A tryptophan on a helix of the target, a phage associated protein (possibly a single domain of it), lies between a nonpolar patch and a cluster of acidic side chains. An antibody Fv is modelled against this surface. Every structure and effect on binding described here is an informed guess from structure prediction, not a measurement.

Target sequence: MKIDYINFFEQVVPDWMRESNVKMQEVGFNTEAYWQWANQSIVAICEKYGNDSLINGQFHLIWEWLEDKANGG

Starting Fv: VH: QVQLVQSGAEVKKPGSSVKVSCKASGGFGFSLFATISWVRQAPGQGLEWMGGIFHFLGEANYAQKFQGRVTITADESTSTAYMELSSLRSEDTAVYYCARSRRSFAMEVWGQGTTVTVSS VL: DIQMTQSPSSVSTSVGDRVTITCRASQDISDDLAWYQQKPGKAPKLLIYDASSLHSGVPSRFSGSGSGTDFTLTISTLQPEDFATYYCQQDYNGVWTFGGGTKVDIK

The predicted pose of the binder on its target:
């Protein structure tokens, strides 16, 4: 399967970040509801791309960045 | 901060199996992309990595010494990882730790340990 | 599996001394090495990751160096709370191993 990596970085990632900001405003950052949404939404994207290593690696970094912010980092 | 809480001490007979649980506390459980490792330490001995599971894909790796005797699993719905060791022998008497690692793979968060005693 | 040879197995030393502990890997592991401290009856505690990166909350008297096959943990000015056993651990390639440990006793 050929993956459109440019579309992933130009559209999919920015759209997810915008949705994340909306979700944070709706339910609060570092809440069970936020993390449940982040988990489900990231899994869906990663599975859509067949768990491609670049796609999964990008969201791995995003998740850990958010986790660190939740812990005060 | 995340904490890992393990099941209680076990006393087992040779030839039986033991299954130790490791539950993550906190809003994000183990973390979506974490690896959960199991490390044991026999009395007076050093640390021994047994294996680990990459939480996101459910993929486990095992040290060659334990291949075929150990099974490591995780249940996302309960934020709990499990290590099952079969065909127990007296030399399997040890404290069994779970530990979490992230992208760096270093084990940054550890459970309190579970003592397993194998005696006849 | 990659073998990790740690030395010395023990050292007796005084508060204020410089302590050096070494680890050798049986093959090149790049900088994929961590150092842990363990006190009696407690779980291990991460000190150093990626050979030289100090884990959050760890005092700056701890440092790590090396790459490839030879690695060093240094305690620049030993404190009374540094009595413990220290382990290296490689995290290269998905199947991990610990060194045999170094017990640091304070005289």
């Amino acid at each position: 399967m050929k993956i459109d990596y440019i579309n992933f970085f130009e559209q999919v990632v920015p759209d997810w970040m915008r949705e994340s900001n909306v979700k944070m405003q709706e339910v609060g950052f570092n809440t069970e509801a936020y993390w449940q949404w982040a988990n489900q939404s990231i899994v869906a994207i990663c599975e859509k791309y067949g768990n491609d290593s670049l796609i999964n690696g990008q969201f791995h970094l995003i998740w850990e960045w958010l986790e660190d912010k939740a812990n005060g980092g | 901060q995340v904490q890992l809480v393990q099941s209680g001490a076990e006393v087992k007979k040779p030839g039986s199996s033991v299954k130790v649980s490791c539950k993550a506390s906190g809003g994000f459980g183990f973390s979506l992309f974490a690896t959960i490792s199991w490390v044991r330490q026999a009395p007076g001995q050093g640390l021994e990595w047994m294996g680990g599971i990459f939480h996101f894909l459910g993929e486990a790796n095992y040290a060659q010494k334990f291949q075929g005797r150990v099974t490591i699993t995780a249940d996302e719905s309960t934020s709990t990882a499990y290590m099952e060791l079969s065909s127990l022998r007296s030399e399997d008497t040890a404290v069994y730790y779970c530990a979490r690692s992230r992208r760096s793979f270093a084990m940054e968060v550890w459970g309190q340990g579970t003592t397993v005693t194998v005696s006849s | 599996d990659i073998q990790m040879t740690q030395s010395p197995s023990s050292v007796s030393t005084s508060v204020g001394d410089r302590v050096t502990i070494t680890c050798r890997a049986s093959q090149d592991i790049s900088d994929d090495l961590a150092w842990y401290q363990q006190k009696p009856g407690k779980a291990p505690k991460l000190l150093i990751y990626d050979a030289s990166s100090l884990h959050s909350g760890v005092p700056s008297r701890f440092s790590g160096s090396g790459s490839g096959t030879d690695f060093t943990l240094t305690i620049s000015t030993l404190q009374p709370e540094d009595f413990a056993t220290y382990y290296c651990q490689q995290d290269y390639n998905g199947v991990w191993t610990f060194g045999g440990g170094t017990k640091v006793d304070i005289k």

Antibody residues carry H: for the heavy chain or L: for the light; target residues, such as that tryptophan, W63, have no prefix. Numbering is sequential along each chain. The starting design is the first running best.

## Variant 1: H:L32M/H:R102D

The H:L32M/H:R102D mutant should bind far less avidly than the running best. H:L32 in CDR-H1 rests against N39, I42 and W63, while H:R102 in CDR-H3 forms salt bridges with E67 and D68. The variant cannot be placed reliably. An aspartate facing carboxylates is the likely problem, although the flexible methionine may contribute.

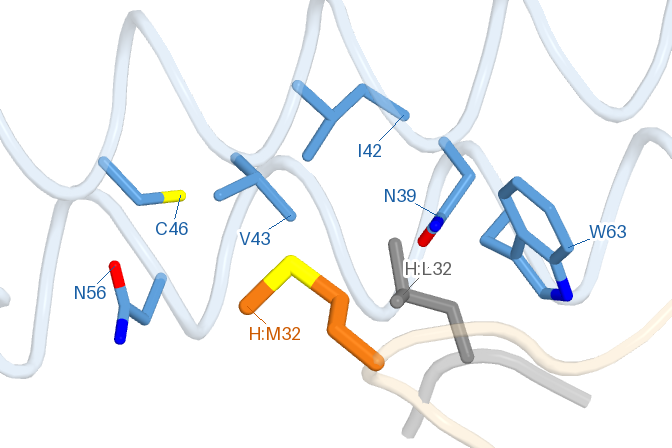
H:L32M near I42, V43 and W63, with the old side chain in gray, the new in orange and target residues in blue. In every panel, a dashed line is a polar contact in that particular model; the text counts only contacts that most of the models share.

## Variant 2: H:F56Y/H:L57V

Versus the running best, H:F56Y/H:L57V is probably much the weaker binder. In CDR-H2, H:F56 lies on V43 and C46, and H:L57 against N51. No dependable binding mode remains. The hydroxyl may suit that nonpolar patch poorly, or valine may fall short of N51.

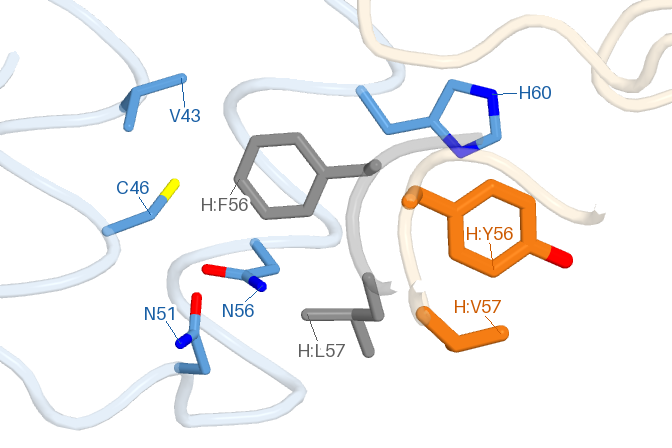
H:F56Y/H:L57V near V43, C46 and N51.

## Variant 3: H:F33Y/H:R102K

In H:F33Y/H:R102K, the interaction is predicted to be greatly weakened. H:F33 of CDR-H1 sits among I42, F59, H60 and W63, and the variant's docking is uncertain. The pocket may not accept a hydroxyl, or lysine, despite its charge, may not span E67 and D68 as a guanidinium does.

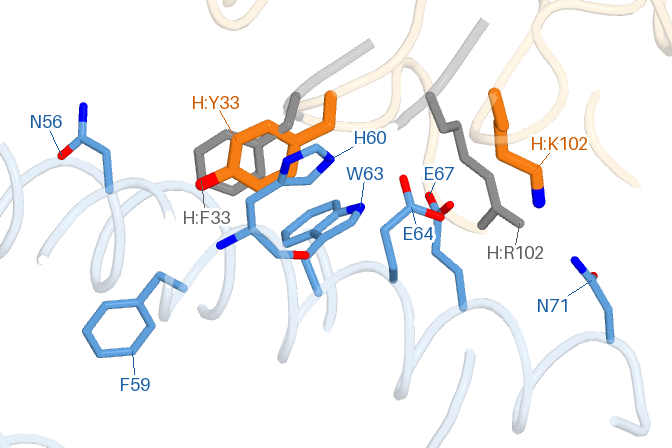
H:F33Y/H:R102K near F59, H60, W63 and E67.

## Variant 4: H:R102H/H:R103E

With H:R102H/H:R103E included, the binder is expected to trail the running best badly. H:R103 lies along H60 and L61 and makes a backbone hydrogen bond with E64. The model finds no convincing complex, plausibly because a mostly neutral histidine and a glutamate strip CDR-H3 of its attraction to this acidic helix.

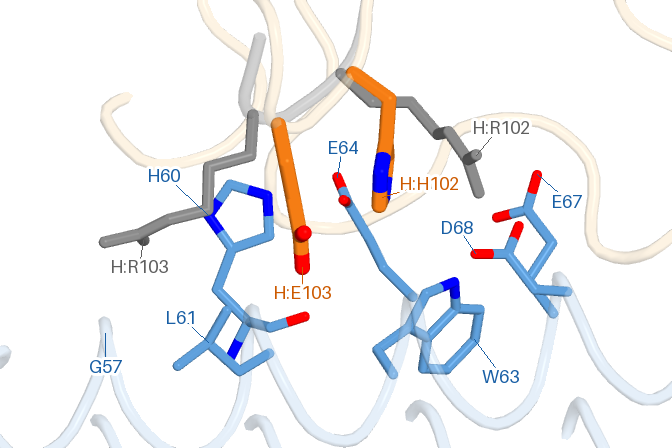
H:R102H/H:R103E near H60, E64, E67 and D68, overlaid on the earlier design's pose.

## Variant 5: H:S31G/H:T35I/H:M107L

The H:S31G/H:T35I/H:M107L mutant should bind more avidly than the running best. H:S31 in CDR-H1 hydrogen-bonds to W63 and E67, which glycine only grazes, and H:R102 also loses its packing against E67. Neither H:35 in CDR-H1 nor H:107 in CDR-H3 engages the target steadily, before or after. The contacts do not explain the gain, which may reflect loop shape. All three substitutions are carried forward.

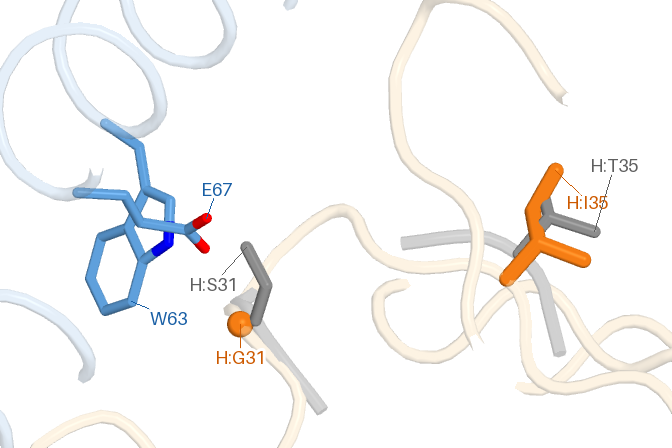
H:S31G/H:T35I with W63 and E67.

## Variant 6: H:F28Y

Versus the running best, H:F28Y is probably the stronger binder. This CDR-H1 ring keeps its place against W35 and E67, and the new hydroxyl allows a hydrogen bond to N71. The gain likely comes from finding a polar partner without sacrificing aromatic packing. H:Y28 is retained.

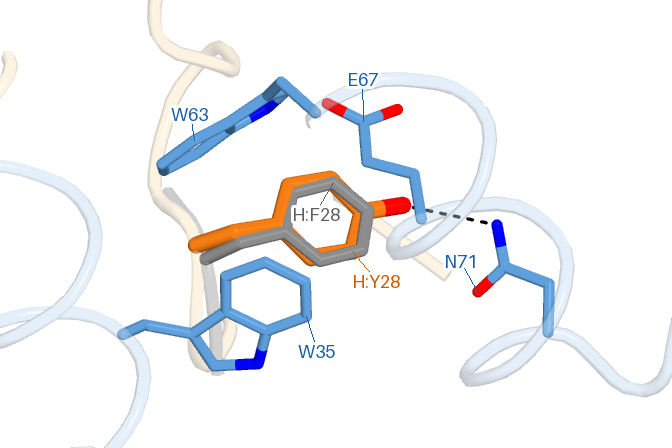
H:F28Y near W35, E67 and N71.

## Variant 7: H:F33G/H:R103L

In H:F33G/H:R103L, the modelled interaction is sharply weakened. The variant has no trustworthy placement. Glycine would leave the pocket between I42, F59, H60 and W63 empty, and leucine removes a positive charge near E64; either could be costly.

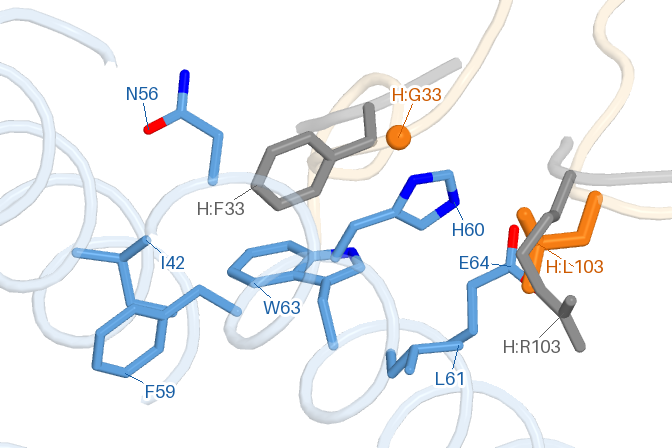
H:F33G/H:R103L near I42, F59, H60 and E64.

## Variant 8: H:G31S

With H:G31S included, the binder is predicted to fall far below the running best. Serine recovers its hydrogen bonds to W63 and E67, and H:R102 again packs against E67, so the contacts alone would suggest an improvement. Perhaps glycine permits a backbone conformation or close approach worth more than those bonds. This reversion supports a role for H:G31 in the gain of variant 5.

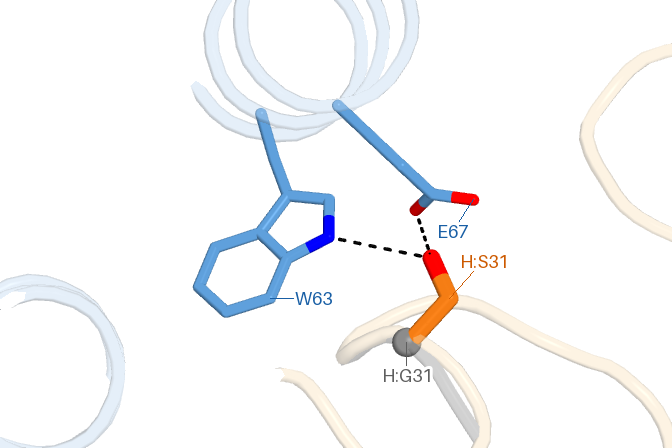
H:G31S beside W63 and E67.

## Variant 9: H:A106G/H:L107M

The H:A106G/H:L107M mutant should bind less avidly than the running best. Neither CDR-H3 position holds a steady target contact, yet H:L32 parts from V43, H:F33 from I42 and H:R103 from L61. A new salt bridge from H:R102 to E64 evidently does not compensate. These residues may support the loops that do the binding.

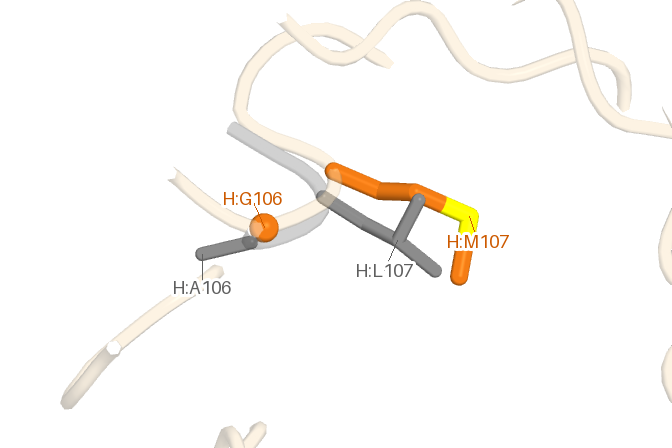
H:A106G/H:L107M, with no target residue close enough to draw.

## Variant 10: H:F33Q/H:F56H

Versus the running best, H:F33Q/H:F56H is probably a far weaker binder. Both phenylalanines give way to more polar residues, and the complex is no longer well defined. An amide in the pocket by F59 and an imidazole beside C46 would presumably be costly to desolvate, although their effects cannot be separated.

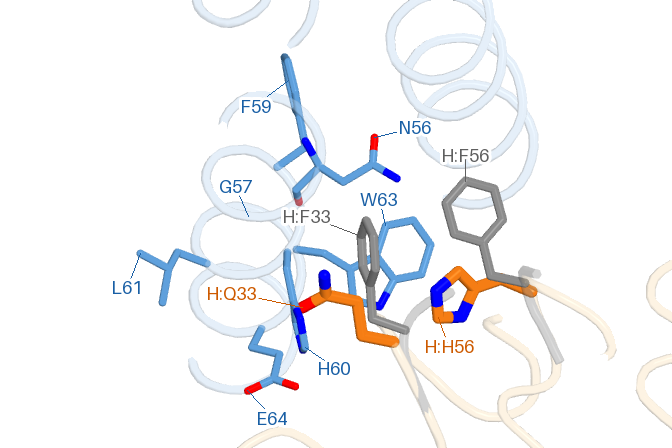
H:F33Q/H:F56H near N56, F59, H60 and W63, superposed on the earlier design's pose.

## Variant 11: H:F30R

In H:F30R, the interaction is computed to be severely weakened. H:F30 in CDR-H1 only brushes E67, and arginine might seem a natural partner for that acid, but no credible docking emerges. So slight a contact cannot account for the loss; the ring may instead hold the loop in shape.

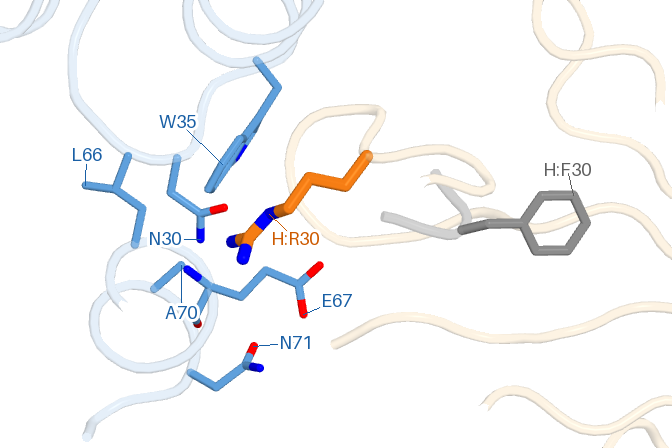
H:F30R near W35, E67 and N71, laid over the earlier design's pose.

## Variant 12: H:L57H/H:R103Y

With H:L57H/H:R103Y included, the binder is expected to underperform the running best by a wide margin. Histidine still meets N51. Tyrosine keeps H60 and the backbone hydrogen bond to E64 but loses L61, while H:F33 slips off I42. Reduced packing and the missing charge are plausible causes, with the share of each substitution unresolved.

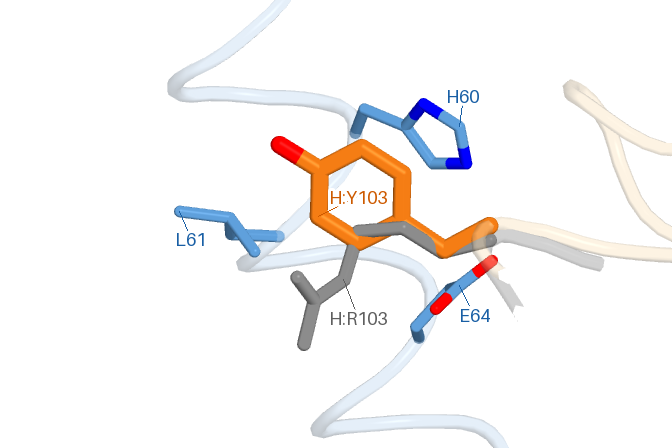
H:R103Y with H60, L61 and E64.

## Variant 13: H:G27S/H:H55L

The H:G27S/H:H55L mutant should bind more avidly than the running best. Where glycine in CDR-H1 scarcely reaches W35, serine hydrogen-bonds to both W35 and the loop residue N30. Framework residue H:Q1 also settles against N71. Position H:55 in CDR-H2 has no lasting target contact in either form. The new bonds are the visible explanation, but an indirect effect of leucine remains possible. Both substitutions are kept.

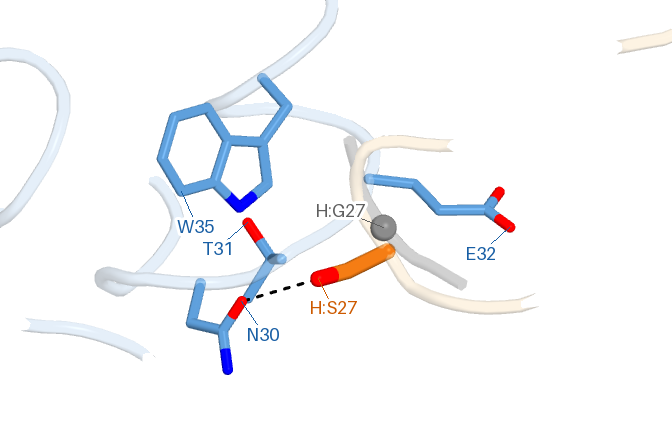
H:G27S near N30 and W35.

## Variant 14: H:L32E

Versus the running best, H:L32E is probably a much poorer binder. Leucine nestles among N39, I42, V43 and W63; with glutamate, the model cannot settle on a complex. This largely nonpolar surface seems to require a hydrophobic partner and offers no countercharge for a buried carboxylate.

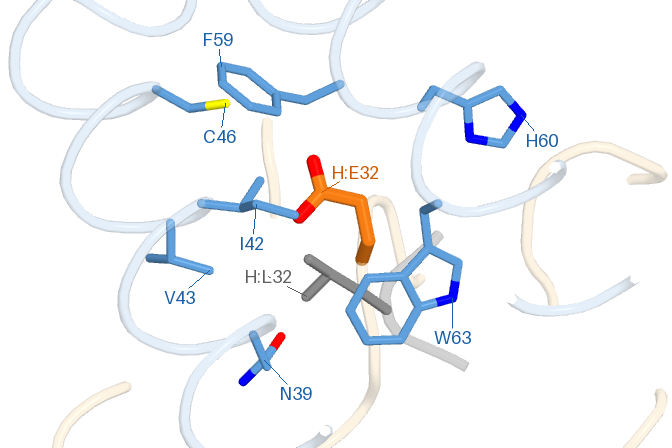
H:L32E near N39, I42, V43 and W63.

## Variant 15: H:R103V/H:A106G

In H:R103V/H:A106G, the predicted interaction is weakened. Valine retains H60 but loses L61 and the backbone hydrogen bond to E64. H:R102 moves its salt bridge from E67 to E64, and H:F33 leaves I42, while H:S27 gains contact with T31 and H:F56 with N56. Variant 9 shares H:A106G, the new bridge to E64 and the loss at I42, so valine may not be solely responsible.

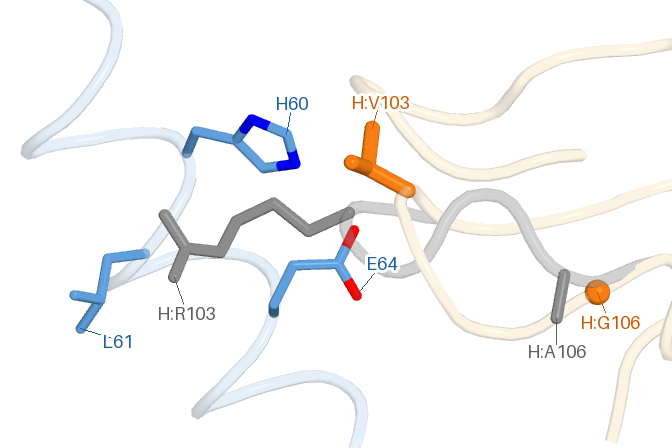
H:R103V/H:A106G with H60, L61 and E64.

## Variant 16: H:S27D/H:R100S

With H:S27D/H:R100S included, the binder is predicted to lag far behind the running best. Its position on the target is unresolved. Serine cannot replace the salt bridge from H:R100 in CDR-H3 to E67, and aspartate puts a negative charge where H:S27 bonds to N30 and W35, near E32. Both changes plausibly disfavor an acidic site.

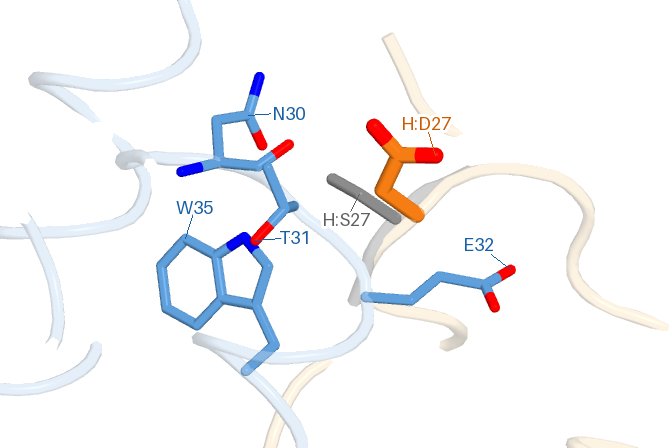
H:S27D near N30, E32 and W35, placed on the earlier design's pose.

## The resulting design

The best design overall is variant 13, which carries H:G27S/H:F28Y/H:S31G/H:T35I/H:H55L/H:M107L. It is predicted to bind far better than the start, through a confidently modelled interface made by the heavy chain.

Final Fv: VH: QVQLVQSGAEVKKPGSSVKVSCKASGSYGFGLFAIISWVRQAPGQGLEWMGGIFLFLGEANYAQKFQGRVTITADESTSTAYMELSSLRSEDTAVYYCARSRRSFALEVWGQGTTVTVSS VL: DIQMTQSPSSVSTSVGDRVTITCRASQDISDDLAWYQQKPGKAPKLLIYDASSLHSGVPSRFSGSGSGTDFTLTISTLQPEDFATYYCQQDYNGVWTFGGGTKVDIK

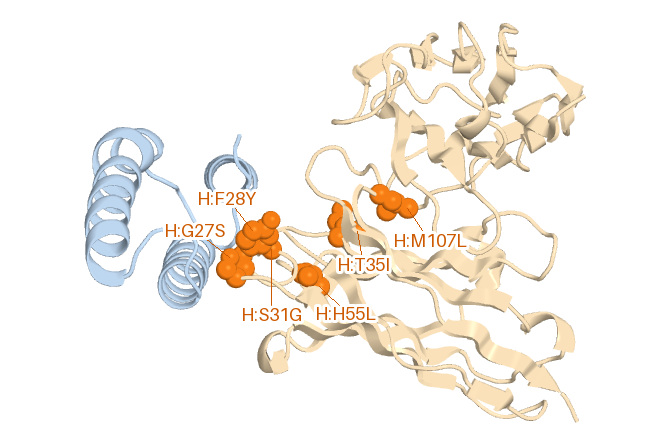
The whole final complex, with the target pale blue, the binder pale orange and side chains that differ from the start as orange spheres.

## What the target asks of a binder

The predictions favor a hydrophobic center: H:L32 against I42, V43 and W63, H:F33 in the pocket by F59 and H60, and H:F56 on C46, with H:L57 alongside at N51. They favor arginines along the acidic helix, with H:R100 and H:R102 pairing with E67, H:R102 also with D68, and H:R103 lying across H60 and L61. Most of these positions were changed only in pairs, so their individual importance is less certain.

At the rim, the predictions favor neutral hydroxyl groups that find partners: H:Y28 at N71 and, less certainly, H:S27 at N30 and W35. They also favor glycine at H:31, phenylalanine at H:30, and leaving H:A106 and H:L107 in place, although these residues make little or no contact. They argue against polar groups in the hydrophobic center, acids facing the target's carboxylates, and assuming that an extra hydrogen bond or salt bridge must help.